# Shaping a minibinder against ETU37_19980

Our target was the bacterial UPF0225 protein ETU37_19980, or possibly one domain of it.

Target sequence: MGEPCPCGSGGPYVACCDPLHDGGAAATAEALMRSRYAAYALDRTDYVFRTWHPRTRPDDLTSAPMTWLGLDVLRTEDGGPDDDTGVVEFVARYQGPRGVERVHEVSRFERRAGRWVYVDGVVS

Starting minibinder, 73 residues: MDVEGMTKKELEALEFELLDAVAKKYGEKDLSIYKQIDLYIEILDEDDEEVYSKEQKEEAKKMLNFFIKEFLN

Picture the target's site as an aromatic side chain, Phe49, among charged ones: Arg44, Arg50, Arg57, Arg112 and Arg115, along with Asp22, Asp43 and Asp46. The binder faced it with two helices and the loop between them.

All structures and binding outcomes here were computed, not measured. Each round compared a variant with the best design so far, which I'll call the reference.

## Round 1: D20S and A23G

D20S and A23G were predicted to make the binder less potent than the reference. On the binder's first helix, Asp20 had formed salt bridges with target Arg50 and Arg115, while Ala23 rested against Arg50. The variant could not be placed reliably, so lost charge pairing and a floppier helix are only possible explanations. Neither substitution was kept.

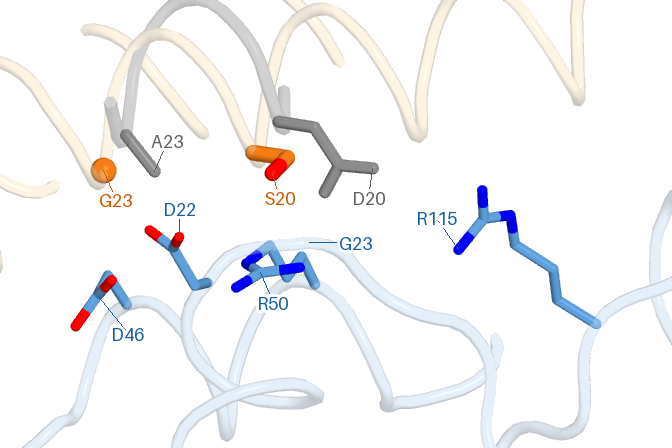
D20S and A23G, with old side chains gray, new ones orange, and target residues, including Arg50 and Arg115, blue. Each close-up shows one of several predicted models, with close polar atoms joined by dashes; the description keeps to bonds found in a majority of the models.

## Round 2: K9V and F16E

With K9V and F16E, the binder's modelled hold loosened sharply. In the first helix, Lys9 had only grazed target Ala113, but Phe16 had nestled among Arg112, Ala113, Arg115 and Val117. No dependable pose emerged. Perhaps a carboxylate could not replace the broad ring, even beside arginines, though the substitutions weren't separated. Both were dropped.

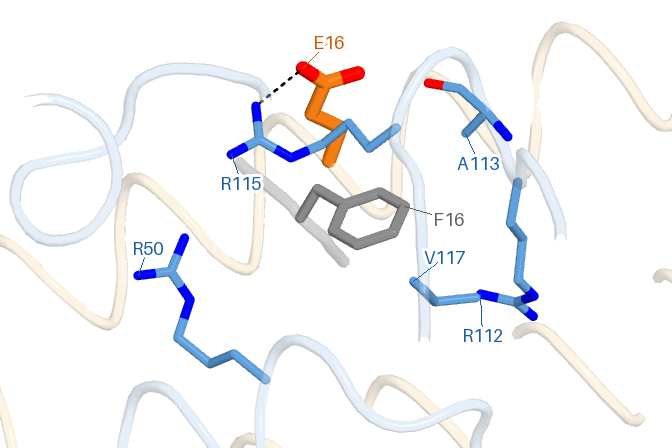
F16E beside target Arg112, Ala113, Arg115 and Val117.

## Round 3: Y34F

Once Y34F was introduced, the design became a tighter binder in the prediction. Both rings, on the second helix, lay against target Asp46, Phe49 and Arg50, so the contacts don't explain the gain. The hydroxyl may have been costly to bury. This variant became the reference.

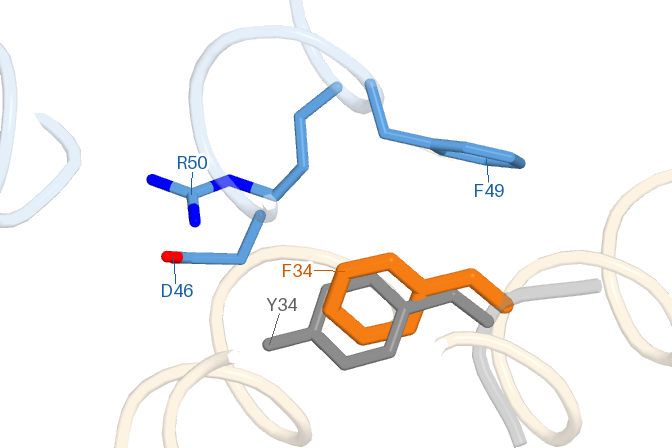
Y34F beside target Asp46, Phe49 and Arg50.

## Round 4: E28P and D38L

The bottom line on E28P and D38L was much poorer predicted binding. The binder's loop residue Glu28 had leaned on target Arg44 and Asp46, and its Asp38 had paired with target Arg57. Proline may have distorted the loop, and leucine cannot form a salt bridge, but there was no trustworthy structure to check. The reference stood.

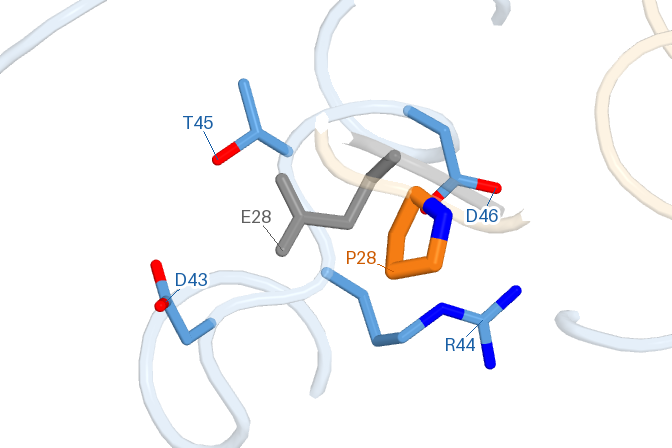
E28P near target Arg44 and Asp46.

## Round 5: D20L and D38S

After D20L and D38S, the binder was expected to bind more tightly. At binder position 20, leucine exchanged the arginine salt bridges for contact with target Gly23, and nearby binder Lys24 gained a hydrogen bond to the backbone of target Asp22. On the second helix, Ser38 met target Phe49 and hydrogen-bonded to Arg57. Notice that the old salt bridges were apparently dispensable, given suitable replacements. Both substitutions were carried forward and share the credit.

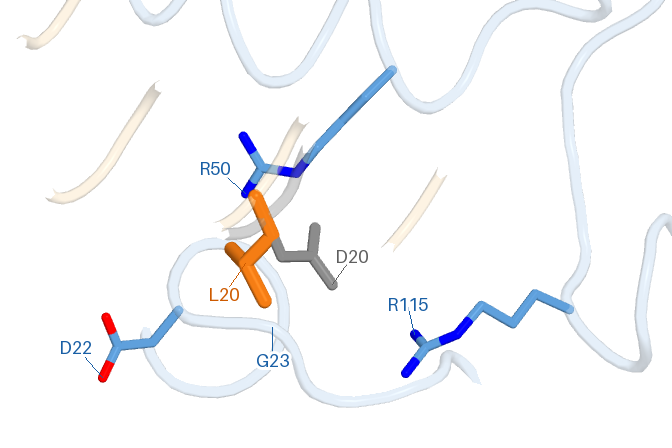
D20L among target Asp22, Gly23, Arg50 and Arg115.

## Round 6: S38W

S38W rendered the binder less potent in the model. Tryptophan reached target Phe49, Pro54 and Arg57, but serine's hydrogen bond disappeared, as did one from binder Lys35 to the backbone of target Asp59. The extra surface seemingly did not repay those losses, and Ser38 stayed.

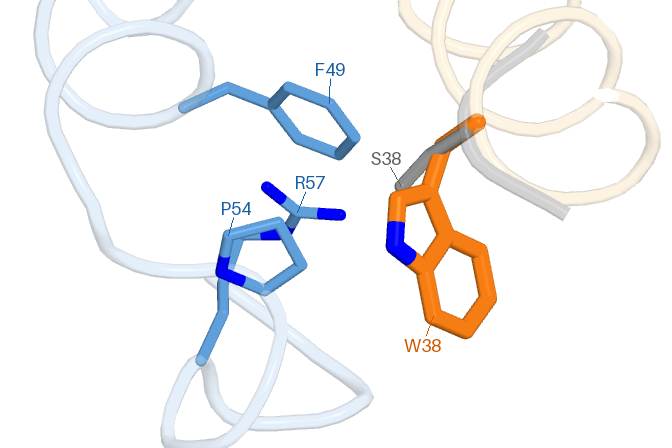
S38W beside target Phe49, Pro54 and Arg57.

## Round 7: A13G

With A13G, the computed hold was about the same. Either residue on the first helix merely brushed target Ala113, suggesting that the methyl group contributed little. The reference kept alanine.

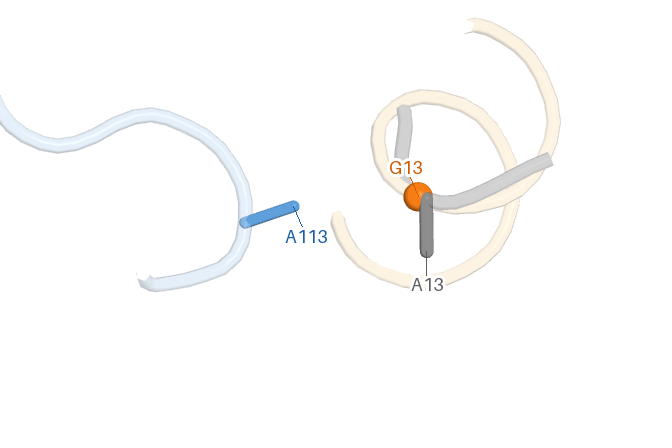
A13G near target Ala113.

## Round 8: E15K

Once E15K went in, the design became a far weaker predicted binder, with no reliable placement. Glu15, on the first helix, had formed a salt bridge with target Arg112. Reversing its charge presumably turned attraction into repulsion. Glutamate was retained.

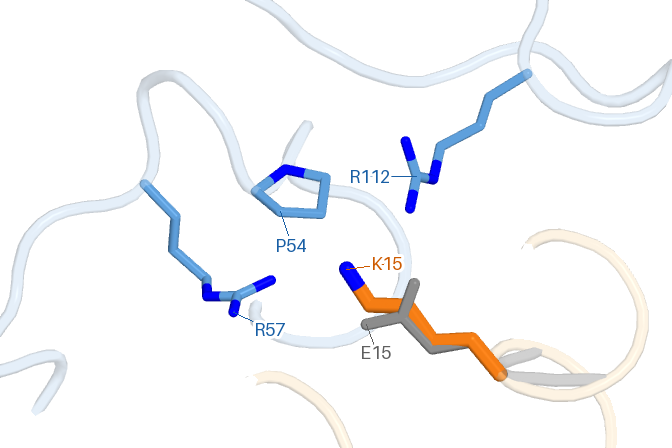
E15K, overlaid on the earlier design's pose, with target Pro54, Arg57 and Arg112.

## Round 9: L20Q and L31M

For L20Q and L31M, the verdict was poorer modelled binding. Binder Gln20 contacted target Arg50 in place of Gly23, and binder Lys24 lost its hydrogen bond to target Asp22. In the binder's loop, Met31 kept leucine's contact with target Phe49 and added Thr45. The losses around position 20 may have dominated, though either substitution could be responsible. Neither was kept.

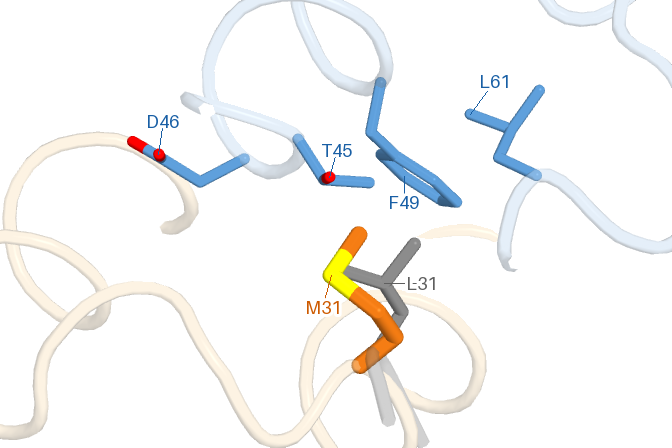
L31M near target Thr45, Phe49 and Leu61.

## Round 10: F16Y and L20G

After F16Y and L20G, the binder was predicted to bind much more loosely. Its Tyr16 made hydrogen bonds to target Arg50 and Arg115, but its Gly20 gave up target Gly23 and scarcely reached Arg50. Binder Glu12 also lost its salt bridge to target Arg112, and Lys24 its hydrogen bond to Asp22. The new bonds apparently could not compensate, so the reference stood.

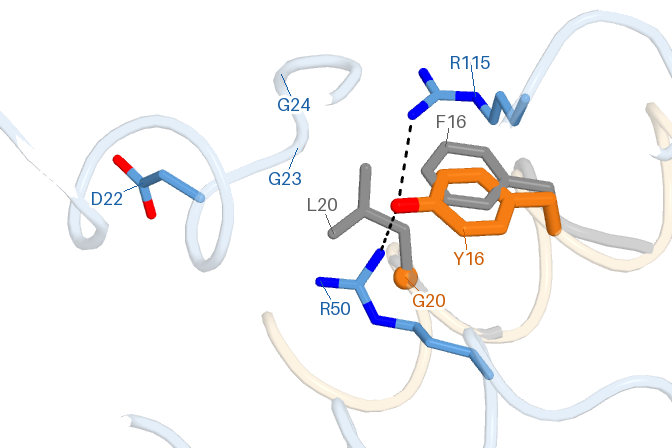
F16Y and L20G with target Asp22, Gly23, Arg50 and Arg115.

## Round 11: F16K and F34M

F16K and F34M were computed to leave the binder far less potent. Binder Lys16 put a positive charge beside target Arg115, a plausible source of repulsion. On the second helix, Met34 touched target Phe49 and Arg50 where phenylalanine had touched Asp46 and Phe49, and binder Ser38 lost contact with Phe49. Both substitutions were discarded.

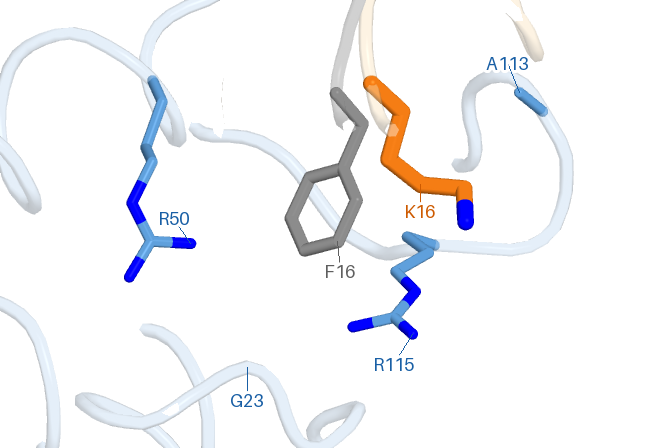
F16K near target Arg50 and Arg115.

## Round 12: E28T and F34A

With E28T and F34A, the predicted hold tightened. In the reference, binder Glu28 had no consistent partner. Thr28 settled against target Arg44 and Asp46 and made a backbone-to-backbone hydrogen bond with Asp46. Binder Ala34 still reached target Phe49, while binder Phe16 gained contact with target Arg50. A smaller side chain at 34 may have let the loop sit closer, but neither change was tested alone. Both entered the reference.

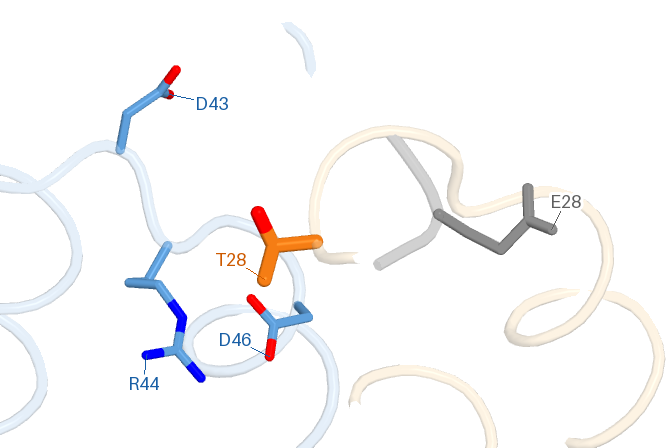
E28T, with the old binder overlaid on the new pose, beside target Asp43, Arg44 and Asp46.

## Round 13: E12Q and K29R

Once E12Q and K29R were introduced, the modelled binder was neither clearly tighter nor weaker. Its Gln12 stayed against target Arg112 without the salt bridge, and its Arg29 lost lysine's pairing with target Asp43. Those two charge pairs probably added little. The reference was unchanged.

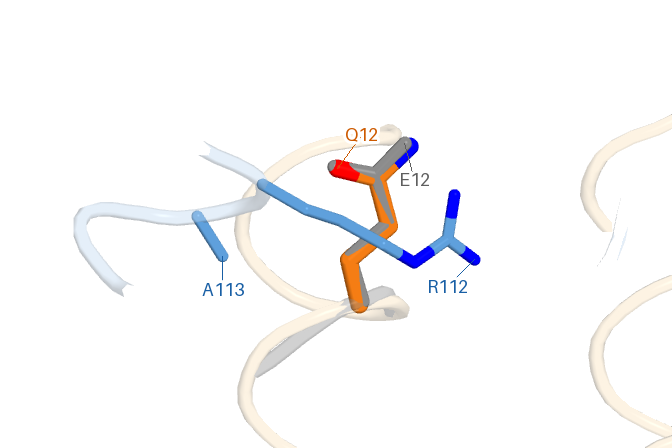
E12Q beside target Arg112 and Ala113.

## Round 14: F16E and S38Y

The upshot of F16E and S38Y was much poorer computed binding, without a credible pose. Binder Phe16 had lain against target Arg50 and Arg115, and binder Ser38 had hydrogen-bonded to target Arg57. Losing the ring at one position and adding bulk at the other could each have hurt. Neither went forward.

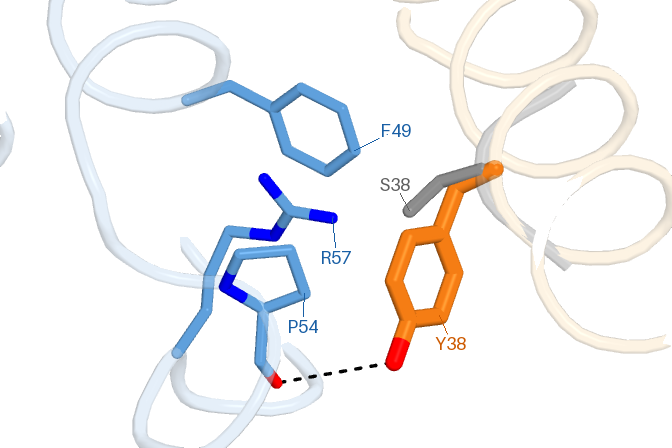
S38Y with target Phe49, Pro54 and Arg57.

## Round 15: L31N

After L31N, the binder was expected to bind much as before. Its Leu31 had sat against target Thr45 and Phe49; asparagine kept the Phe49 contact and hydrogen-bonded to Thr45. Further hydrogen bonds linked binder Thr28 to target Thr45 and binder Lys35 to target Asp59. Polar bonding may have balanced the lost hydrophobic surface. Leu31 remained.

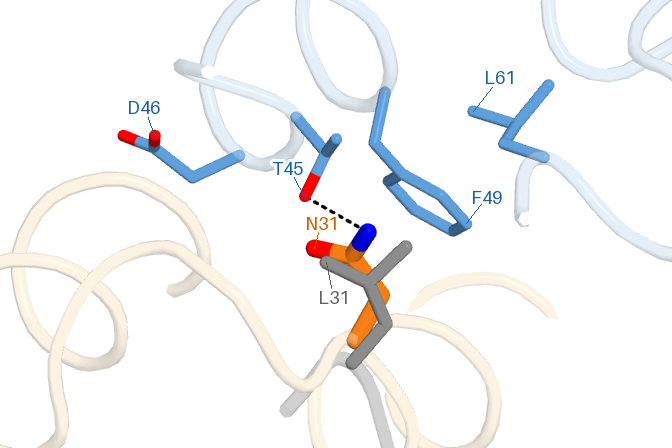
L31N near target Thr45, Phe49 and Leu61.

## Round 16: K9F

K9F was predicted to make the binder more potent. Where lysine had only skimmed target Ala113, phenylalanine pressed against it, plausibly extending the nonpolar interface along the first helix. This variant became the reference.

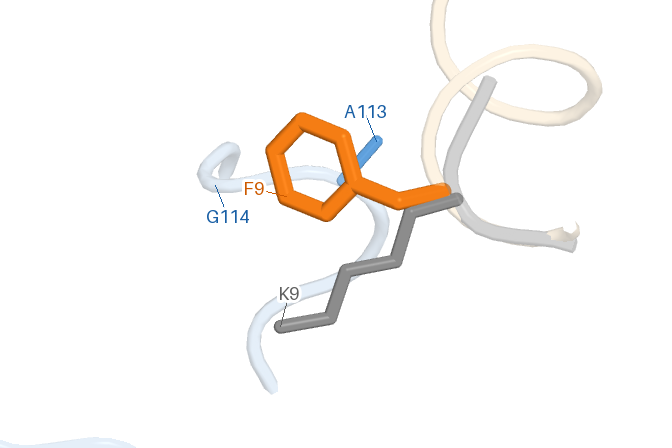
K9F beside target Ala113 and Gly114.

## Round 17: F16Y and S38H

With F16Y and S38H, the modelled hold was essentially unchanged. Binder Tyr16 lost contact with target Gly23 but hydrogen-bonded to Arg50 and Arg115, while binder His38 traded target Phe49 and Arg57 for Pro54. Gains and losses may have cancelled, and neither substitution was adopted. Since tyrosine was tolerated here, L20G looks the likelier culprit in round 10.

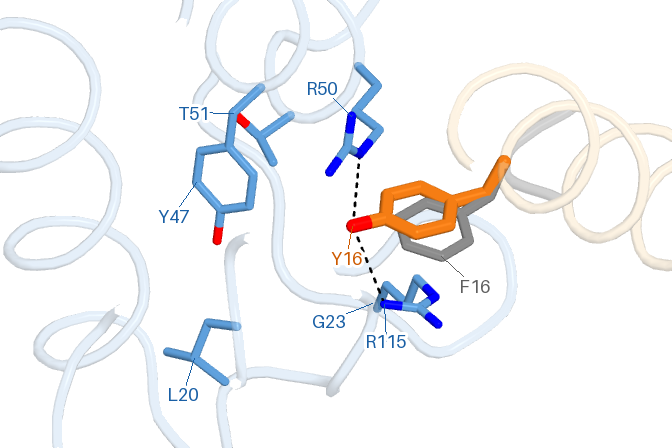
F16Y with target Gly23, Arg50 and Arg115.

## What this target wants

The best design came from round 16. It carried K9F, D20L, E28T, Y34A and D38S, and its predicted binding was far better than the start's, with a confidently modelled interface.

Final sequence: MDVEGMTKFELEALEFELLLAVAKKYGTKDLSIAKQISLYIEILDEDDEEVYSKEQKEEAKKMLNFFIKEFLN

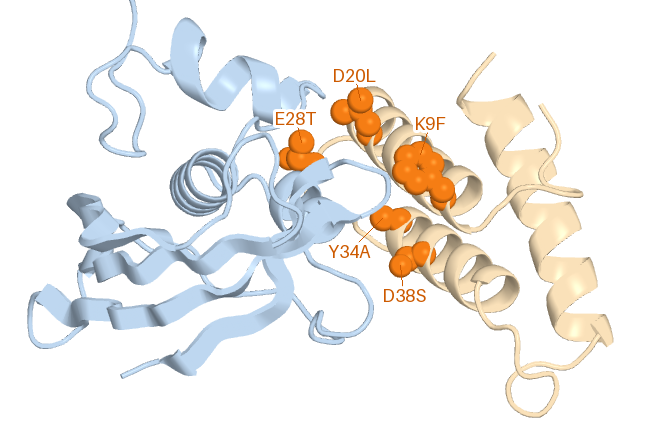
The final complex, with the target pale blue, the binder pale orange, and side chains that differ from the start as orange spheres.

So what did the predictions favor? On the binder's first helix, they favored phenylalanine at 9 against target Ala113, an acid at 15 for target Arg112, an aromatic ring at 16 against target Arg50 and Arg115, and leucine at 20 beside target Gly23. In the loop, they favored threonine at 28, its backbone bonded to target Asp46, and accepted leucine or asparagine at 31. On the second helix, small residues sufficed around target Phe49: alanine at 34, and serine at 38 with its hydrogen bond to target Arg57. Several of these preferences rest on paired substitutions, so treat them cautiously.

The predictions argued against lysine at binder position 15 and tryptophan at 38. Less directly, they argued against a charge at 16, glycine or a polar residue at 20, and proline at 28. For all its arginines, this site seemed to reward close fit and one well-placed acid more than an abundance of salt bridges.